Recognition of a YbjN domain protein by a helical minibinder

The target was a YbjN domain-containing protein from Actinomycetes.

Target sequence: MNVPYLVPEDEETPYPADFERVVSAVRSMGYALDVIESGRAAGAIFDDIPFLVSFDAAGRFLSIRAVWDTGMEPASAESALFATADNWNREKYFPTVYTAVSPEGKLGVYADFVVDTEAGLSDVQLRDAISSGISTGIAAIRYVKESASETLGWAVTGSDEH

Starting binder, 85 residues: SSKHRKIWIAQFLWDVSQEKLRANGFSDEEAERIAKALFKLAKKLGDNFNFKTFYDILEDVIAAAKGKDLDDDEIEEIVEEAAAR

Co-folded model of the target and the binder:
Amino acid sequence: MNVPYLVPEDEETPYPADFERVVSAVRSMGYALDVIESGRAAGAIFDDIPFLVSFDAAGRFLSIRAVWDTGMEPASAESALFATADNWNREKYFPTVYTAVSPEGKLGVYADFVVDTEAGLSDVQLRDAISSGISTGIAAIRYVKESASETLGWAVTGSDEH
Amino acid sequence: SSKHRKIWIAQFLWDVSQEKLRANGFSDEEAERIAKALFKLAKKLGDNFNFKTFYDILEDVIAAAKGKDLDDDEIEEIVEEAAAR
Repeated sequence: MNVPYLVPEDEETPYPADFERVVSAVRSMGYALDVIESGRAAGAIFDDIPFLVSFDAAGRFLSIRAVWDTGMEPASAESALFATADNWNREKYFPTVYTAVSPEGKLGVYADFVVDTEAGLSDVQLRDAISSGISTGIAAIRYVKESASETLGWAVTGSDEH
Repeated sequence: SSKHRKIWIAQFLWDVSQEKLRANGFSDEEAERIAKALFKLAKKLGDNFNFKTFYDILEDVIAAAKGKDLDDDEIEEIVEEAAAR
């Protein structure tokens, strides 16, 4: 249940960060979104990389997640790409990079930028989170793709080529 | 594009499945196995699939599987029985 809130006049005062506010902020920054489920999730493409922008069920944690379904079999690639993700996570504050079996049953790579919104976000905080989530997600996925190319011989397929 | 939209939807439904299964006491491994079976079903249903049907099937699967030590074939059977209702 959404509780009405007042929007502060200044951009540095935190206030509730609901899904509609996040969608509006992303669009106001010049990005396109495709709402998947109202109040919960939207998809976007940044630098030809699919992102999922979503809240958890409680509406507390905002996730800006870059998604790469590698098409590789987990048994073939997981060890190498886990090591790559671990290297990233040891060296970078954001995002968290991890491997997992994708919904298609292949090895997925995810770069997840998560914000705890329980105390709200100011307009500056929200814009910074969106900008950081996008830019660091792109960087992380590119890093893992370059490593996959070097260590596994991964190559761009037709649908990923741009 | 249609390809990207399918990716987003699949990933979101995967997240919801994991979230709900873990909230109901399933381990990470159990949640993954059940979600794989649900996604196999979702691919089979194609255009006849929707969020409401998925959520209803997931609730029935949780009820049928909770507290049991099931193999992959048993999980698939539970998923298909839930879908047949």

The site was mostly β-strand, with a hydrophobic surface (Ile36, Ile45, Pro50, Leu52), charged side chains (Asp34, Glu37, Arg40, Arg65) and a loop bearing Pro103 and Glu104. The binder's first helix supplied most contacts, assisted by the second and third. All structures and binding changes here were predicted by computation, not observed in experiments. Each variant was made from, and compared with, the best design so far, called the reference.

(1) I7R/Q11D/E19L/Y55R was computed to be strongly unfavorable. In the reference, binder Ile7 lay against target Pro50, and Gln11, Glu19 and Tyr55 bonded to target Tyr110, Arg40 and Glu37, respectively. New charges beside nonpolar surface may have been costly, but the variant could not be placed reliably.

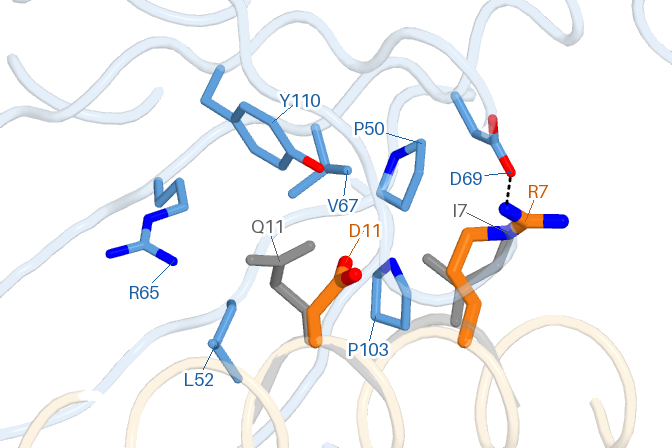
Q11D and I7R near target Pro50, Leu52 and Tyr110, with old side chains gray, new ones orange and target residues blue. Each close-up shows one of several predicted models, with close polar atoms joined by dashes; some don't hold up in repeat predictions, and the text doesn't count them.

(2) For I9E/A10E/Q11I/E19L, the computed change was unfavorable, again with an uncertain pose. Binder positions 9 and 10, beside target Ile36 and Pro103, became acidic, while positions 11 and 19 lost their hydrogen-bonding side chains. No single cause could be identified.

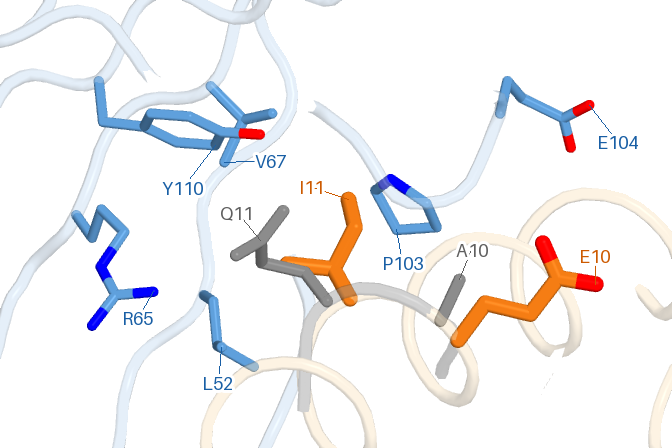
Q11I and A10E near target Leu52, Pro103, Glu104 and Tyr110.

(3) A10D/D15S/E19T/Y55I was computed to be roughly neutral, and the reference stood. The binder lost its salt bridges to target Arg65 and Arg40 and its hydrogen bond to Glu37, and placed an aspartate near target Glu104. New packing on target Ile36 and Glu37 may have compensated, though the contacts did not readily explain such tolerance.

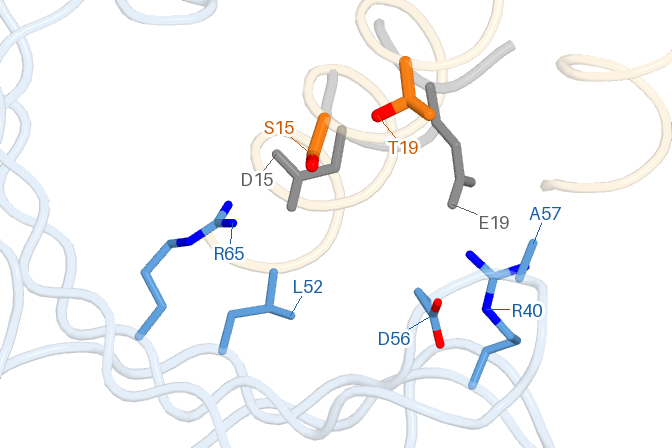
E19T and D15S near target Arg40, Ala57 and Arg65.

(4) R5N/I7W/Q11F/K43H proved unfavorable in the computation. It removed the binder residues paired with target Asp34 and Glu104 and put bulky rings at positions 7 and 11. As with both earlier replacements of binder Gln11, no dependable pose emerged.

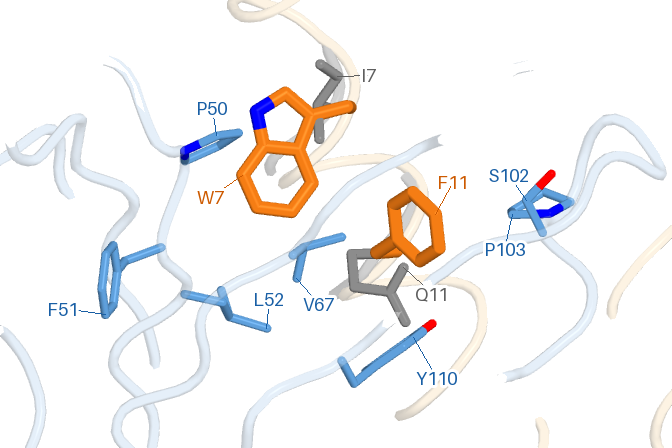
Q11F and I7W near target Pro50, Leu52, Pro103 and Tyr110.

(5) K36I was computed to be favorable and became the reference. Both the old lysine and the new isoleucine in the binder's second helix rested on target Val101. A compact, uncharged side chain presumably suited that nonpolar neighbor better.

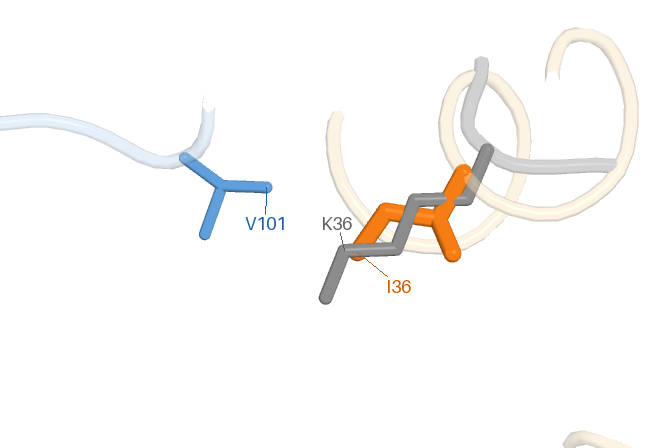
K36I beside target Val101.

(6) The computed effect of K3A/E19H was strongly unfavorable. Binder Lys3 had only grazed target Glu161, whereas Glu19 had bonded to target Arg40 and the Ala57 backbone. Glu19 was thus the likelier loss, although the pose was unresolved and variant 3 had tolerated threonine there.

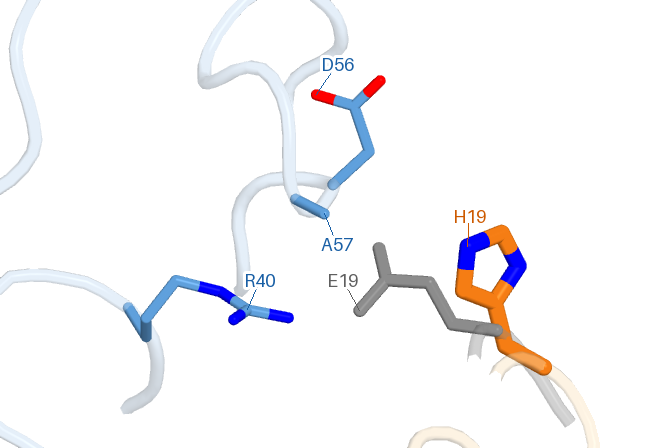
E19H near target Arg40, Asp56 and Ala57.

(7) I7F/Y55R was computed to be favorable, and both mutations were retained. Binder Phe7 kept the contact with target Pro50 and extended to Val67 and His162. In the third helix, Arg55 replaced a hydrogen bond to target Glu37 with a salt bridge. Broader packing, charge pairing or both could have helped.

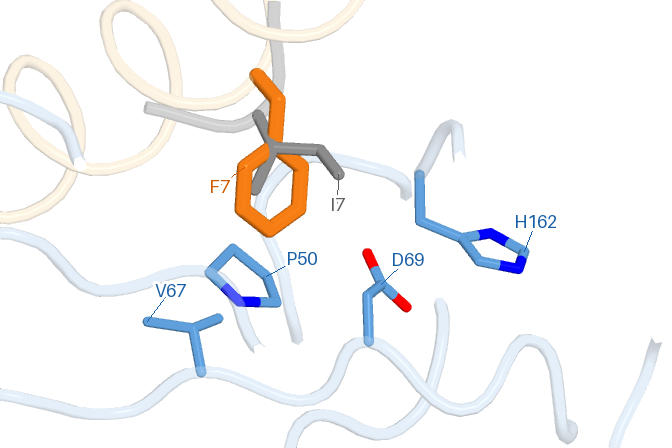
I7F near target Pro50, Val67, Asp69 and His162.

(8) K3M/F7I/I36T/F39L gave a strongly unfavorable computed result. Binder position 7 retreated to target Pro50 alone, Thr36 left target Val101, and Met3 left target Glu161, while Leu39 still met target Pro103. The loss of nonpolar coverage plausibly contributed.

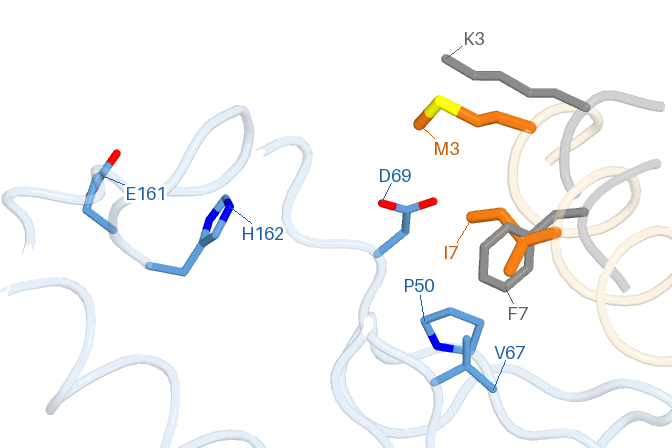
F7I and K3M near target Pro50, Val67, Glu161 and His162.

(9) W8F/A10S/W14Y/F39N, computed to be favorable, supplied the next reference. Binder Phe8 gave up tryptophan's hydrogen bond to the target Phe51 backbone, but still covered target Ile36 and Gly43 through Ile45 and reached Pro50. Binder Tyr14 and Asn39 gained hydrogen bonds to the target backbone at Val101 and Pro103, respectively. These may have outweighed the looser contact of binder Ser10 with that loop and of binder Ile36 with target Val101.

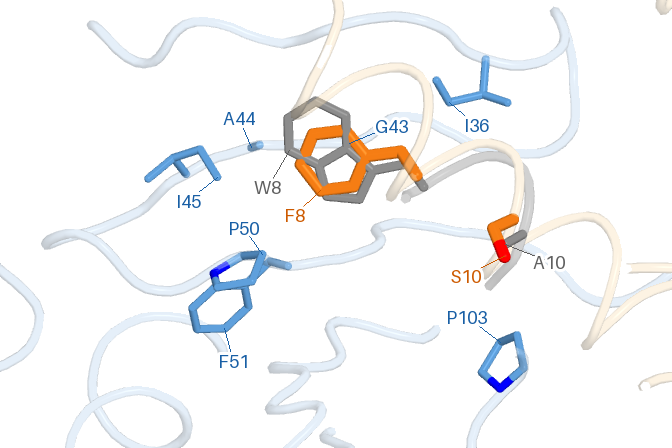
W8F and A10S near target Ile36, Ile45, Pro50 and Pro103.

(10) S2E made essentially no computed difference and was not kept. Neither serine nor glutamate at this position near the binder's N-terminus held a steady contact with the target.

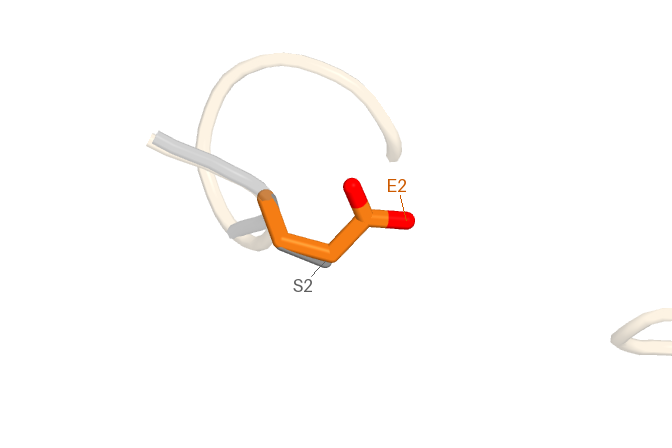
S2E, with no target residue close enough to be drawn.

(11) F12L was computed to be about neutral, leaving the reference unchanged. The binder's leucine kept target Ile36 and Ala41 but no longer reached Glu37 or Arg40, while binder Phe8 gained target Leu52. An aromatic ring appeared dispensable at position 12.

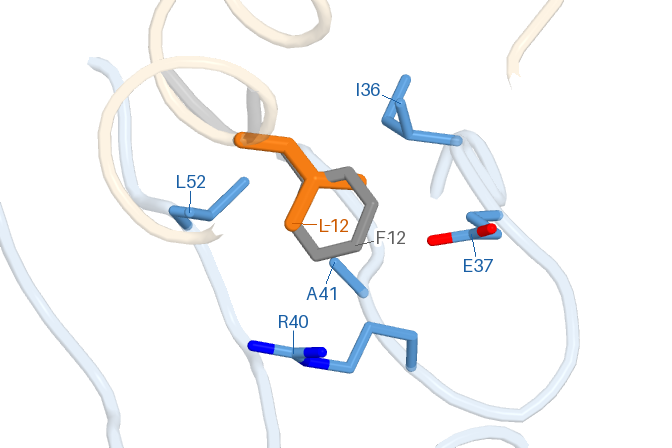
F12L near target Ile36, Glu37, Arg40 and Ala41.

(12) With F7L/I9Y/F12W/E19V, the computed outcome was strongly unfavorable. Binder positions 9 and 12, both against target Ile36, were enlarged, while Phe7 and the Glu19 carboxylate were removed. Crowding was possible, but no trustworthy pose was available to show it.

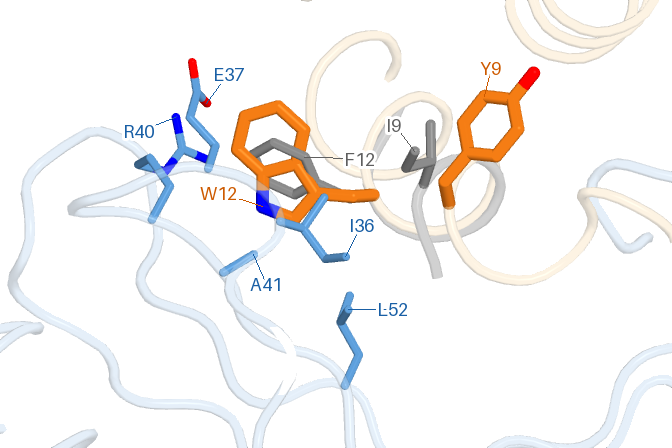
F12W and I9Y, laid onto the reference pose, near target Ile36, Glu37, Arg40 and Ala41.

(13) F12L/Y14M/E32Q/T53K was computed to be favorable and was adopted whole. Binder Leu12 lay on target Ile36, Arg40 and Ala41. Met14 kept target Pro103 but lost the tyrosine's hydrogen bond, Gln32 stayed on target Val101, and Lys53 made no steady contact. Binder Asn39 gained a hydrogen bond to target Glu104. Since F12L alone had been neutral, the gain probably involved the other mutations, perhaps through less negative charge facing an acidic target.

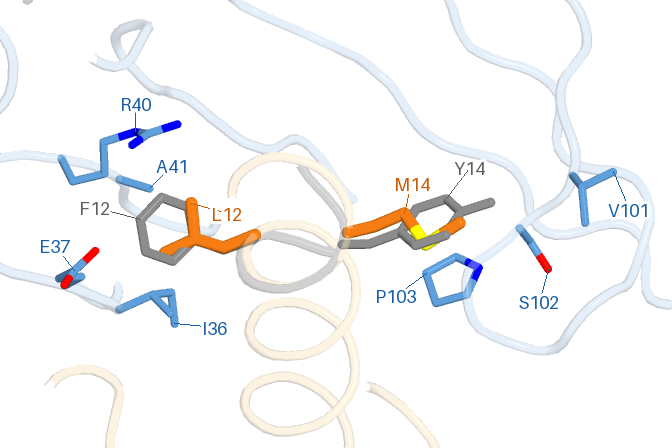
F12L and Y14M near target Ile36, Arg40, Ala41 and Pro103.

(14) V16L/E19A/Q32M/F51K came out strongly unfavorable in the computation. Binder Ala19 lost the links to target Arg40 and Ala57, and Lys51 gave up phenylalanine's packing on target Ile36, only brushing Glu37. Binder Leu16 remained peripheral and Met32 kept target Val101, making positions 19 and 51 the likelier causes.

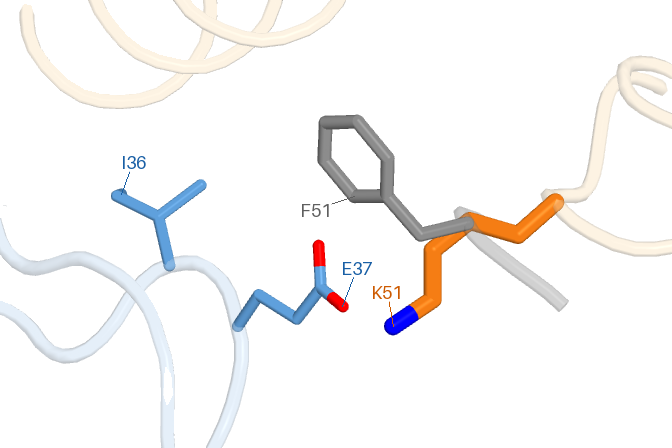
F51K near target Ile36 and Glu37.

(15) F7L/F8V/E19I/Q32I was computed to be highly unfavorable. Binder Leu7 and Ile32 preserved their predecessors' contacts, but Val8 no longer reached target Ala44, Ile45 or Pro50, and Ile19 had no steady partner. Reduced packing and the lost salt bridge probably acted together.

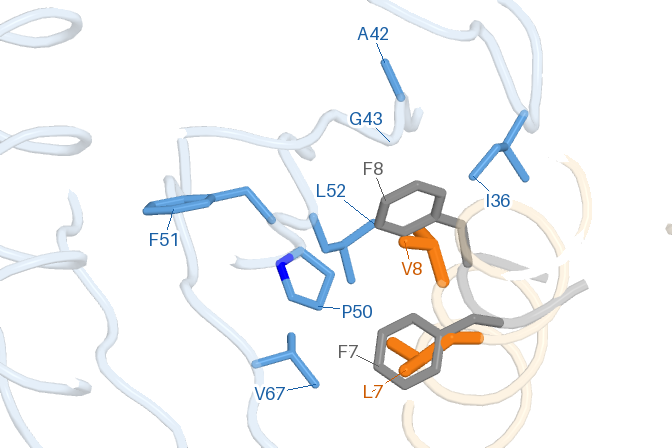
F8V and F7L near target Ile36, Gly43, Pro50, Leu52 and Val67.

(16) For F8V/R55K, the computed effect was unfavorable. Binder Lys55 kept the salt bridge to target Glu37, whereas Val8 covered only target Ile36 and Gly43, and binder Asn39 lost its hydrogen bonds to the target loop. With Glu19 intact, this suggested that valine was too small for position 8, although R55K could have contributed.

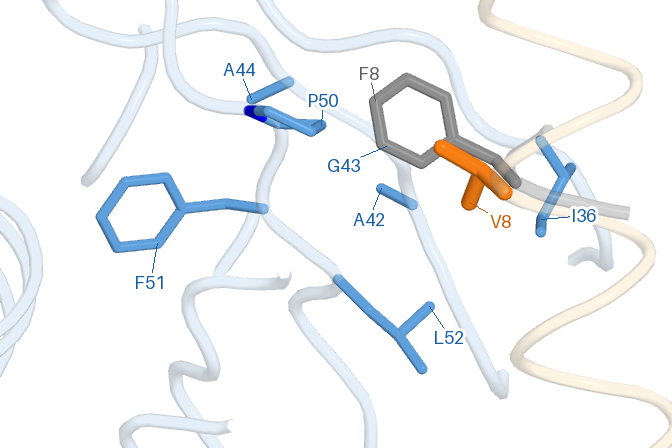
F8V near target Ile36, Gly43, Ala44, Pro50 and Leu52.

(17) F8L/E19S/N39M/F51R was computed to be strongly unfavorable. Binder Leu8 lost target Ile36, Ala44, Ile45 and Leu52. Ser19 could not pair with target Arg40, and Met39 stayed on target Pro103 without hydrogen bonds. Binder Arg51 traded packing for a hydrogen bond to the target Ile36 backbone, apparently too little to offset these losses.

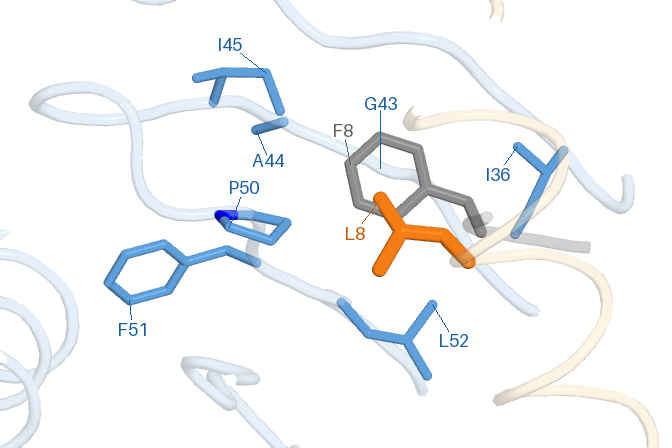
F8L near target Ile36, Gly43, Ile45, Pro50 and Phe51.

(18) The computation found F8Y/L12Y/I36W/R55Y strongly unfavorable. Binder Tyr8 hydrogen-bonded to the target Ala44 backbone but lost Ile45, Pro50 and Leu52. Binder Tyr12 bonded to target Glu37 and Arg40, and Trp36 met target Val101 and Gly105. However, Tyr55 surrendered the salt bridge, and binder Gln32 and Asn39 lost their contacts with target Val101 and Pro103. The added bulk may have disturbed the fit.

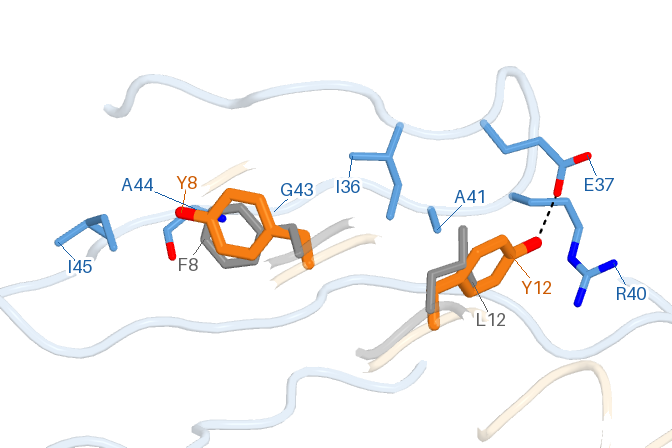
F8Y and L12Y near target Ile36, Glu37, Arg40 and Ala44.

Variant 13 was the best design overall, computed to be far more favorable than the start and with a confidently predicted interface. It carried I7F/W8F/A10S/F12L/W14M/E32Q/K36I/F39N/T53K/Y55R.

Final binder: SSKHRKFFISQLLMDVSQEKLRANGFSDEEAQRIAIALNKLAKKLGDNFNFKKFRDILEDVIAAAKGKDLDDDEIEEIVEEAAAR

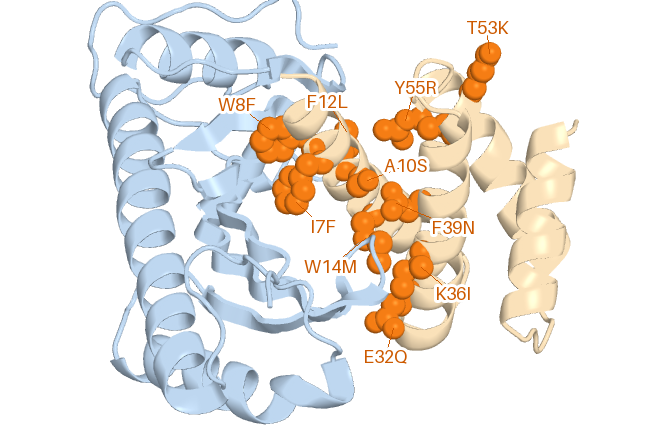
The final complex, with the target pale blue, the binder pale orange and side chains differing from the start as orange spheres.

The predictions favored a hydrophobic center: binder Phe7 on target Pro50 and Val67, Phe8 across the surface from target Ile36 to Leu52, and Phe51 with leucine or phenylalanine at position 12 around target Ile36. Near target Val101 and Pro103, they favored binder Ile36 over lysine, and the best design used Gln11 and Met14 for packing and Asn39 for hydrogen bonding. Complementary charges bordered this center, pairing binder Arg5, Asp15, Glu19, Lys43 and Arg55 with target Asp34, Arg65, Arg40, Glu104 and Glu37, respectively.

The predictions argued against smaller aliphatic side chains at binder positions 7 and 8, positive charge at 51, replacement of Gln11, and several bulky additions at once. They also favored keeping Glu19, since all but one of the variants lacking it fared worse. Because most mutations were made in groups, these remained inferences, and only K36I was computed to be favorable on its own.